Reading an antibody interface on a hydrogenase maturation protease

The surface this antibody Fv covered on its target, a bacterial hydrogenase maturation protease, was made of two leucine-rich helical stretches and the loops beside them, with a few polar and charged residues mixed in. Every structure and binding outcome described here came from computation, not experiment.

Target sequence: MAMGDTLILGLGNPLRGDDGLGPAVVEWLRRQGLPPGTVVIDGGTGGLDLVLTMMGYRRVLIVDAAELGRAPGAWACFRPDLARVETMEAAFSMHQAGLAEALALGAALRVLPEEVVIFGVQPAQTGWAPGLSAEVQAVVPVVGQEILRTLASSPQVGGRDRYETGSEYGEDSDHR

Starting design: VH: QVQLQESGPGLVAPSQSLSITCTVSGFSSTRYLDNWVRQPPGKGLEWLGMIAAGGITSYNSALKSRLSISKDNSKSQVFLKMNSLHTDDTARYYCARNLRLYRVYWGQGTTLTVSS VL: DIVLTQSPASLSASVGETVTITCRASGNIGQSLAWYQQKQGKSPQLLVYSASNLVDGVPSRFSGSGSGTQYSLKINSLQPEDFGSYYCQHSGVLSSTFGGGTKLEIK

A model of the two together, with the target as the first chain:
């Protein structure tokens, strides 16, 4: 197992408006030069086989469109409680319908990374047309920069210093 | 250098049972999935089933009633058992270990012939 | 259960040509598709994962694409070492299936 091994996983369909946000952040990150031990994958809209995609890494950072109940381009990051994946769905509705199920299955199989962090971005629209809305496009480098900042921080025993979240949607996990 | 090696009986009569052993060396991760795959002579690959590091198994639905996958962590071994053999079960049998989506280790395979 | 239909079943091409192999899924598999190469007498070797990602060390003349139910593997500027059999594979975590294979022969 490689030390410092982090996966950045972008989810979504670039042919469906702001659902292309994850792939867009992946593309942005690939242009930035990444630290050693970092892998960036466009995970598409894959369902349960995301378990295989995440397997073997120490840490995964997931980027996806999410219904936050906020203005388009708003974003939050959050660490899911893998024992209570239904709580994640209630508090943080991810656009990729199978992600919560994939996390639950991977936990049951005991193959998930030790640390899972999700960056959710509020879409303006996800109609069947390529291209991000202006609001979501503007936030791609913001989320990308936050991911880079996260990569530069050492994983803390007991968690990170803080996550960018709304109080209603995300909290630190209990690994701290 | 991760290595997987399959070993089995080579030749078995119809209606009998098969046990194939996959021995894994050079591997220290606790997070992986093991798969069994077979390939009849001149034909394509057929997935048989899997066992996760945590012991959960799943099988090809068409073959499920005849298959059992288990493991012995103390010997670094994974086992495929198949009952009620038919001549159509003649194939090369592979074990494969997925460490990551893009990192899959395959054994060389072992040939099973089912013949009277 | 997902069924993968590969076409063509066999293909002859000359060195330097571009070839495309297709894989159709019986349902939406969400980019969860891999491509394997198998040379005569050898174990399968993974080329592409997640529909479009090349495994390290795979030549850039290989490319994968597709979404939903339609996927393809393209080999640009075919080289002598590229002939052999090719398989698409879909992995759900608790199930997996392979396409029927494509045998690529050099003329």
């Amino acid at each position: 197992m490689a030390m410092g091994d982090t996966l950045i996983l972008g989810l979504g369909n670039p042919l469906r408006g702001d659902d292309g946000l994850g792939p867009a952040v992946v593309e942005w990150l690939r242009r930035q030069g990444l630290p050693p031990g970092t892998v960036v994958i466009d995970g598409g809209t894959g369902g349960l086989d995301l378990v295989l995609t995440m397997m073997g890494y120490r840490r995964v950072l997931i980027v996806d469109a999410a219904e936050l109940g906020r203005a388009p381009g708003a974003w939050a990051c959050f660490r899911p409680d893998l024992a209570r994946v239904e709580t994640m769905e209630a508090a943080f509705s991810m656009h990729q319908a199978g992600l919560a199920e994939a996390l639950a299955l991977g936990a049951a199989l005991r193959v998930l990374p030790e640390e899972v962090v999700i960056f959710g971005v509020q879409p303006a629209q996800t109609g069947w047309a390529p291209g991000l809305s202006a609001e979501v496009q503007a936030v791609v480098p913001v989320v990308g920069q936050e991911i880079l900042r996260t990569l530069a921080s050492s994983p803390q025993v007991g968690g990170r210093d803080r996550y960018e979240t709304g109080s209603e949607y995300g909290e630190d996990s209990d690994h701290r | 250098q991760v290595q997987l090696q399959e070993s089995g009986p080579g030749l078995v009569a119809p209606s009998q049972s098969l046990s194939i052993t996959c021995t894994v060396s050079g591997f220290s991760s606790t997070r992986y999935l093991d798969n069994w795959v077979r390939q009849p002579p001149g034909k394509g690959l057929e997935w048989l089933g899997m066992i996760a590091a945590g012991g959960i198994t799943s099988y090809n639905s068409a073959l499920k009633s005849r298959l059992s996958i288990s493991k012995d962590n103390s010997k670094s071994q994974v086992f495929l058992k198949m009952n009620s053999l038919h001549t159509d079960d003649t194939a090369r049998y592979y074990c494969a270990r997925n460490l990551r989506l893009y990192r899959v280790y395959w054994g060389q395979g072992t040939t099973l012939t089912v013949s009277s | 259960d997902i069924v993968l239909t590969q076409s063509p079943a066999s293909l002859s091409a000359s060195v330097g040509e571009t070839v495309t192999i297709t894989c159709r899924a019986s349902g939406n598999i969400g980019q969860s598709l891999a491509w394997y190469q198998q040379k005569q007498g050898k174990s399968p070797q993974l080329l592409v994962y997640s529909a479009s990602n090349l495994v390290d060390g795979v030549p850039s003349r290989f490319s994968g694409s597709g979404s939903g139910t339609q996927y393809s593997l393209k080999i640009n500027s075919l080289q002598p070492e590229d002939f052999g059999s090719y398989y698409c594979q879909h992995s759900g975590v608790l199930s997996s299936t392979f396409g029927g294979g494509t045998k690529l022969e050099i003329k």

Numbering runs sequentially along each chain. Antibody residues carry the label VH or VL, and all others belong to the target.

At the start, VL S32, VL V93 and VH L101 lay along the target helix around D49 and L52, while VL L94, VH A52 and VH I56 met the helix holding L105 and L109. VH R31, VH L33 and VH R100 reached the loops. Each variant made one replacement in the best design so far and was compared with it.

The first variant was VL S32Y, in CDR-L1, where the serine sat against target D49 and hydrogen bonded to it. Predicted binding was stronger, and this became the best design so far. The tyrosine lay on D49 and hydrogen bonded to both the D49 backbone and T53, although VH L101 lost its packing on T53. A ring long enough to span a turn of the helix probably explained the gain.

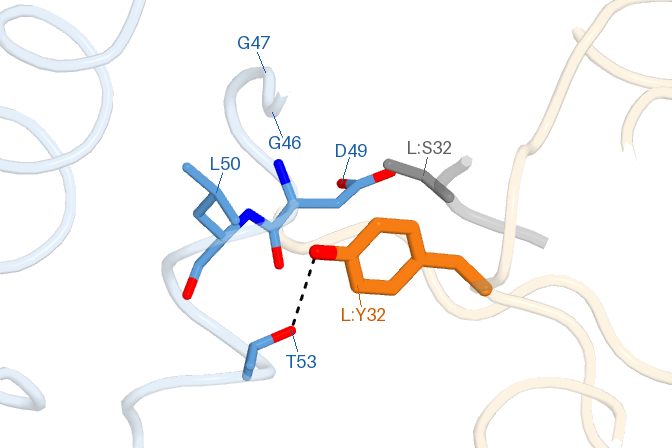
VL S32Y, with the old side chain in gray, the new one in orange, and target residues including D49, L50 and T53 in blue. Throughout, dashed lines are the polar contacts of just the one model drawn; a bond that most other predictions lack is treated as absent in the text.

In CDR-L3, VL G92F replaced a glycine that only grazed target D49 and L52. The variant came out behind in the prediction. The phenylalanine did rest on D49, but covering a carboxylate with a ring that offers no hydrogen bond may have cost more than the contact returned.

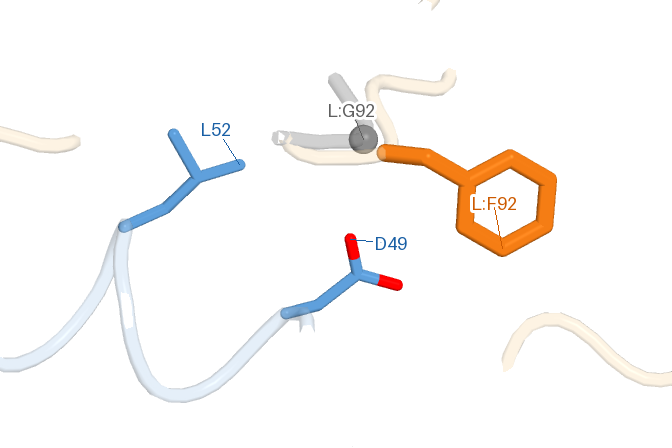
VL G92F beside target D49 and L52.

VH L101E changed a CDR-H3 leucine that leaned on target L52. Predicted binding was greatly reduced. The glutamate made only glancing contact with L52 and T53. Most likely it gave up a good fit between two nonpolar side chains and also put a charge where water could not easily reach it.

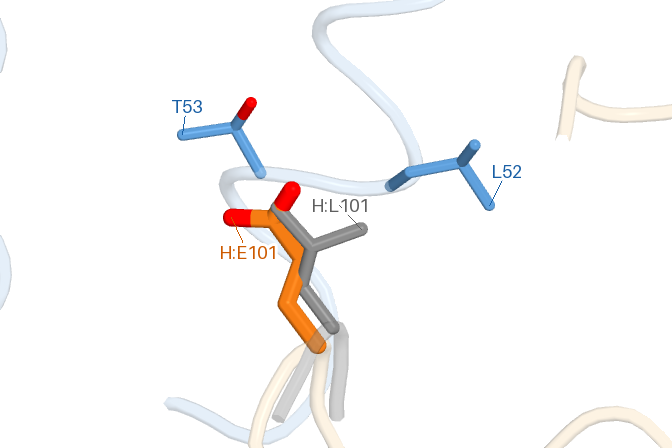
VH L101E beside target L52 and T53.

VL Y32N exchanged the tyrosine bridging target D49 and T53 for asparagine. This was predicted to destabilize the complex. Both hydrogen bonds disappeared, and the new residue merely brushed D49 and L52. Asparagine has the groups for hydrogen bonding, but here it seemed too short to use them.

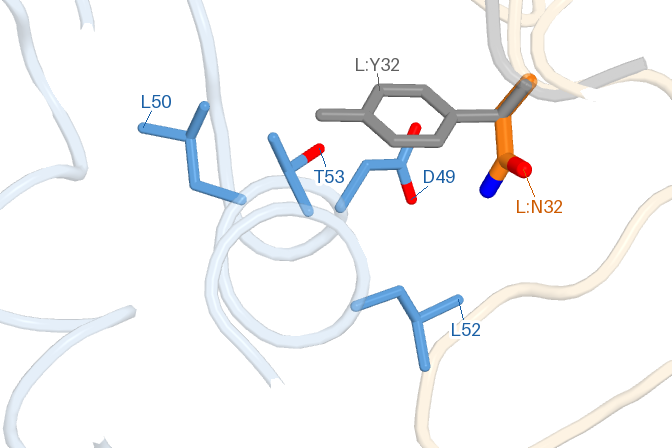
VL Y32N with target D49, L50, L52 and T53.

In CDR-H1, VH L33R replaced a leucine that, in the best design so far, was nestled against target M55 and V111. The variant fell far behind in the prediction. Arginine kept the contact with M55 but not with V111, and its charged tip was probably a poor match for these two hydrophobic neighbors.

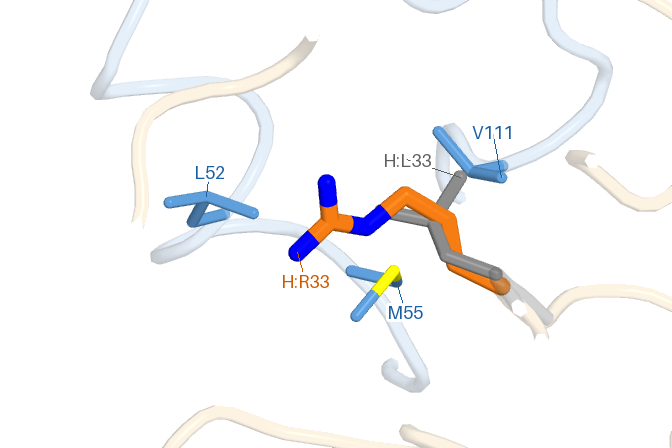
VH L33R with target L52, M55 and V111.

VH R100K altered a CDR-H3 arginine that then touched target M3 and G56 and hydrogen bonded to the G56 backbone. Predicted binding was essentially unchanged, so the arginine stayed. Lysine reached the same two residues without the hydrogen bond, suggesting that a long, flexible, positive side chain mattered more than that particular bond.

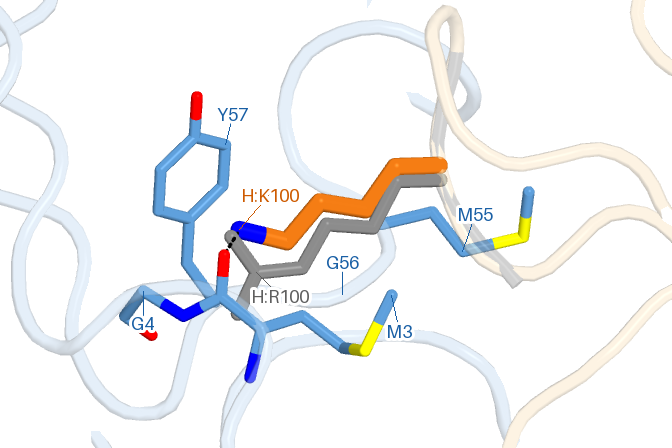
VH R100K among target M3, G4, M55, G56 and Y57.

VL Y32Q put glutamine in place of the tyrosine that hydrogen bonded to the target's D49 backbone and T53. Predicted binding was weaker. Glutamine was long enough to lie against D49 but made neither bond. The tyrosine's advantage probably came from a rigid ring that supplied contact surface while holding its hydroxyl in position.

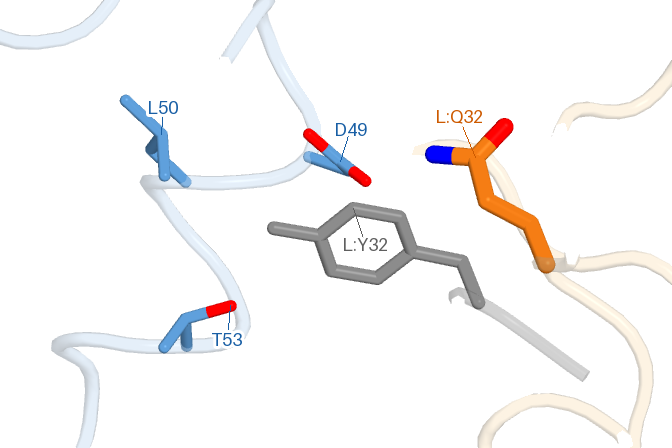
VL Y32Q with target D49, L50 and T53.

VL L94Y, in CDR-L3, replaced a leucine resting on target L105. The replacement was expected to hurt binding. Tyrosine rested on L105 too, so the contacts did not explain the difference.

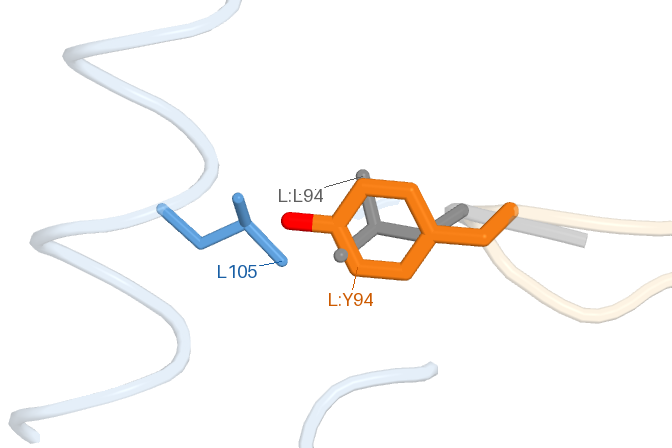
VL L94Y beside target L105.

In CDR-H2, VH G54E gave a side chain to a glycine that skimmed target L109 and R110. It came out behind in the prediction. The glutamate lay against R110 but formed no salt bridge, despite the opposite charges. Glycine may have allowed a backbone shape or a close approach that a larger residue could not.

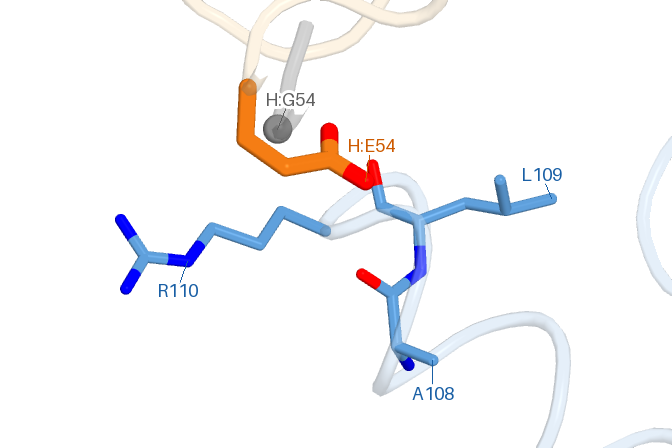
VH G54E near target A108, L109 and R110.

VH N98M changed a CDR-H3 asparagine that was only faintly in touch with target M55. The replacement was predicted to stabilize the complex, and it joined VL S32Y in the best design so far. The new methionine packed against M55. A flexible nonpolar chain plausibly suited that neighbor better than an amide, which needs hydrogen bonding partners when it leaves water.

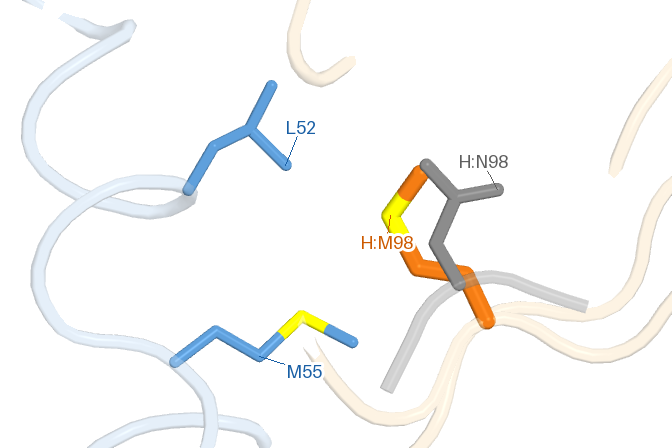
VH N98M with target L52 and M55.

Further along CDR-H3, VH Y102D replaced a tyrosine that hydrogen bonded to the backbone of target M3. Predicted binding improved, and this replacement was carried forward as well. The aspartate had no lasting contact with the target. Elsewhere, VH M98 lost its packing on M55, VH R100 its hydrogen bond to G56, and VL L94 its packing on L105. The contacts therefore did not account for the gain, which may have been an indirect effect on the loop's shape or charge.

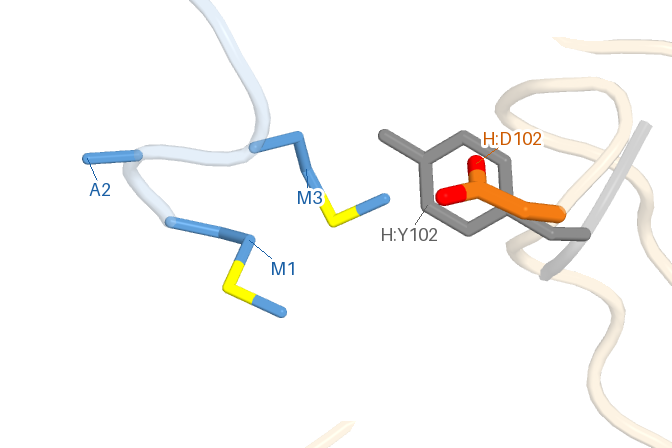
VH Y102D near target M1, A2 and M3.

Next door, VH R103Q changed an arginine lying against target M3. The prediction put the two designs about level, and the arginine was retained. Glutamine scarcely reached M3, but VH L99 gained a backbone-to-backbone hydrogen bond with G56, and VL L94 returned to L105. The loss and the gains may have offset each other.

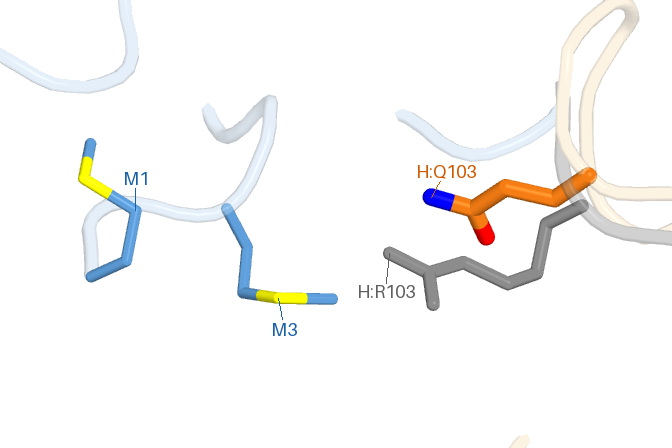
VH R103Q near target M1 and M3.

VL Q31S shortened a CDR-L1 glutamine that had no consistent partner on the target. Predicted binding stayed about the same, and the replacement was not kept. Serine found no partner either, as would fit a position outside the working interface.

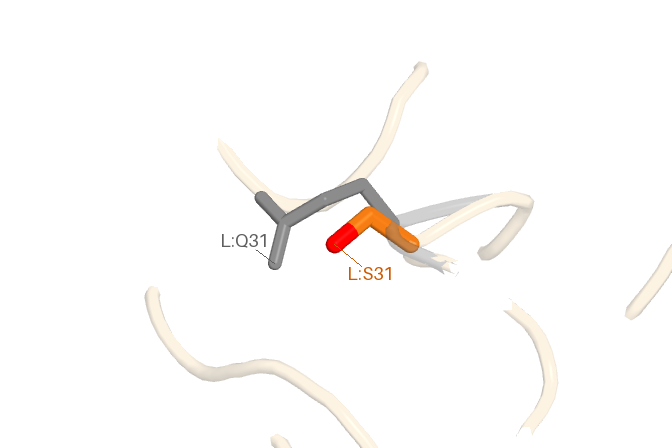
VL Q31S, with no target residue close enough to be drawn.

VH R100W replaced the CDR-H3 arginine, which by now lay along target M55, G56 and Y57. Predicted binding was reduced. Tryptophan kept G56 but otherwise sat on A2 and M3, while VL L94 regained L105. Trading M55 and Y57 for the target's N-terminus may have been a poor exchange, and the lost positive charge could also have counted.

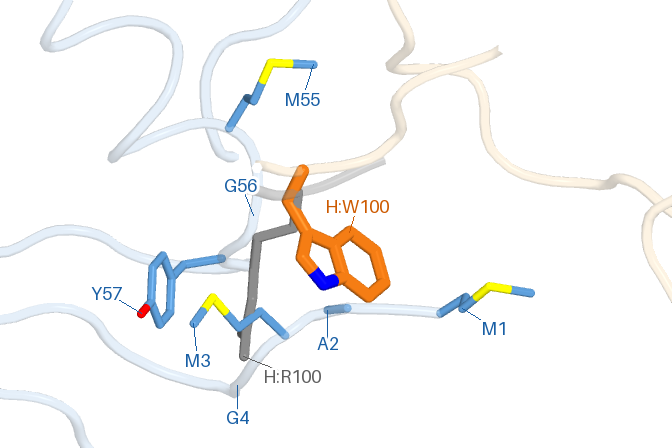
VH R100W with target residues including A2, M3, M55, G56 and Y57.

VL G92E placed glutamate at the CDR-L3 glycine on the fringe of target D49 and L52. It was expected neither to help nor to hurt, so the glycine remained. Glutamate was just as marginal a partner for those residues. VH L99 gained a backbone hydrogen bond with G56, while VL V93 lost its packing on L48 and L52, perhaps an even trade. The position seemed to accommodate a flexible side chain more easily than the earlier phenylalanine.

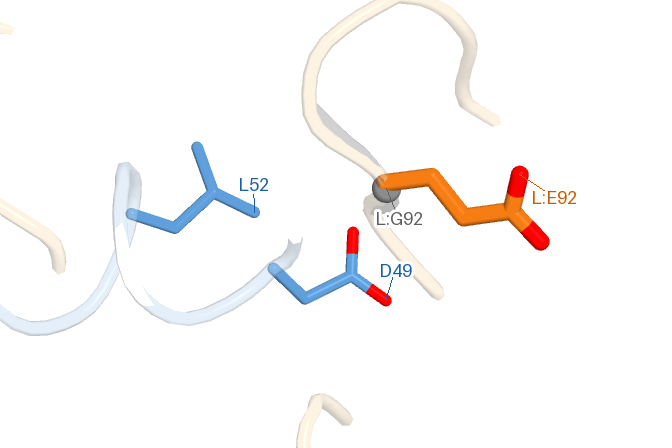
VL G92E near target D49 and L52, with the old binder laid onto the new pose.

VL V93Y changed a CDR-L3 valine that was tucked among target L48, V51, L52 and L105, its backbone hydrogen bonded to D49. The variant had weaker predicted binding. Tyrosine kept that bond and touched L48, D49 and L105, but lost V51 and L52. VH M98 regained M55 and VH R100 formed a salt bridge with D5, apparently without making up the loss. The compact valine probably fitted this hydrophobic cluster better than a long ring did.

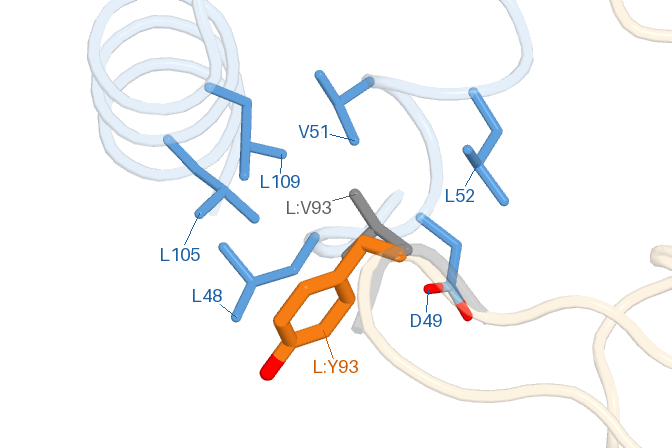
VL V93Y among target L48, D49, V51, L52, L105 and L109.

VH R100P substituted proline for the arginine running along target M55, G56 and Y57. This was predicted to destabilize the complex severely. Proline touched only M3 and G56, although VL L94 again met L105. Like tryptophan, it gave up the charge and the contacts with M55 and Y57, and its constrained backbone may also have distorted CDR-H3.

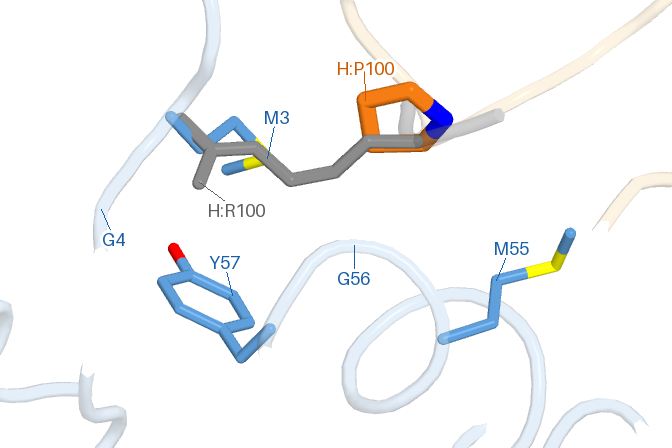
VH R100P among target M3, G4, M55, G56 and Y57.

The best design overall was VL S32Y + VH N98M + VH Y102D. It came out far ahead of the start in the prediction, and its interface was modelled with confidence.

Final design: VH: QVQLQESGPGLVAPSQSLSITCTVSGFSSTRYLDNWVRQPPGKGLEWLGMIAAGGITSYNSALKSRLSISKDNSKSQVFLKMNSLHTDDTARYYCARMLRLDRVYWGQGTTLTVSS VL: DIVLTQSPASLSASVGETVTITCRASGNIGQYLAWYQQKQGKSPQLLVYSASNLVDGVPSRFSGSGSGTQYSLKINSLQPEDFGSYYCQHSGVLSSTFGGGTKLEIK

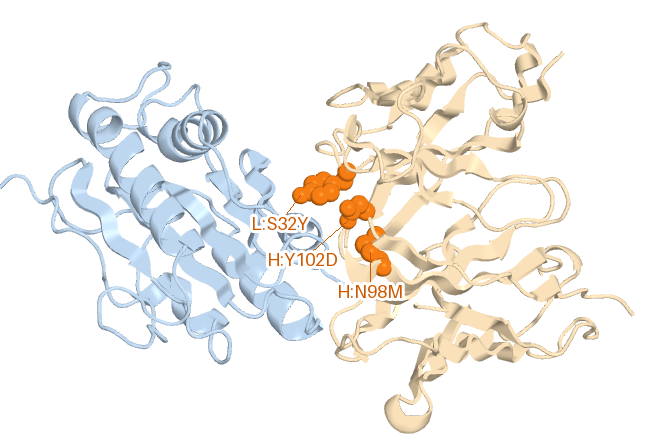
The whole final complex, with the target in pale blue, the binder in pale orange and the side chains that differ from the start as orange spheres.

Against this target, the predictions favored well-fitted nonpolar side chains on the hydrophobic patch: leucine at VH 33 for M55, leucine at VH 101 for L52, and compact valine at VL 93 among L48, V51, L52 and L105. At the patch's polar edge they favored tyrosine at VL 32, bridging the D49 backbone and T53 as serine, asparagine and glutamine did not. Beside the G56 loop they preferred a long, positive residue at VH 100, either arginine or lysine. Methionine at VH 98 and aspartate at VH 102 were also favored, though neither held a steady target contact in the final model. That model also had VH A52 and VH I56 on L109 and a salt bridge from VH R31 to E114, positions that no variant tested.

The predictions argued most strongly against glutamate at VH 101, arginine at VH 33 and proline at VH 100, which suggests keeping charge off the hydrophobic patch and proline out of that spot in CDR-H3. They also disfavored the aromatic rings tried at VL 92, VL 93, VL 94 and VH 100, and preferred glycine to glutamate at VH 54, where the final model showed a backbone-to-backbone hydrogen bond with target L109.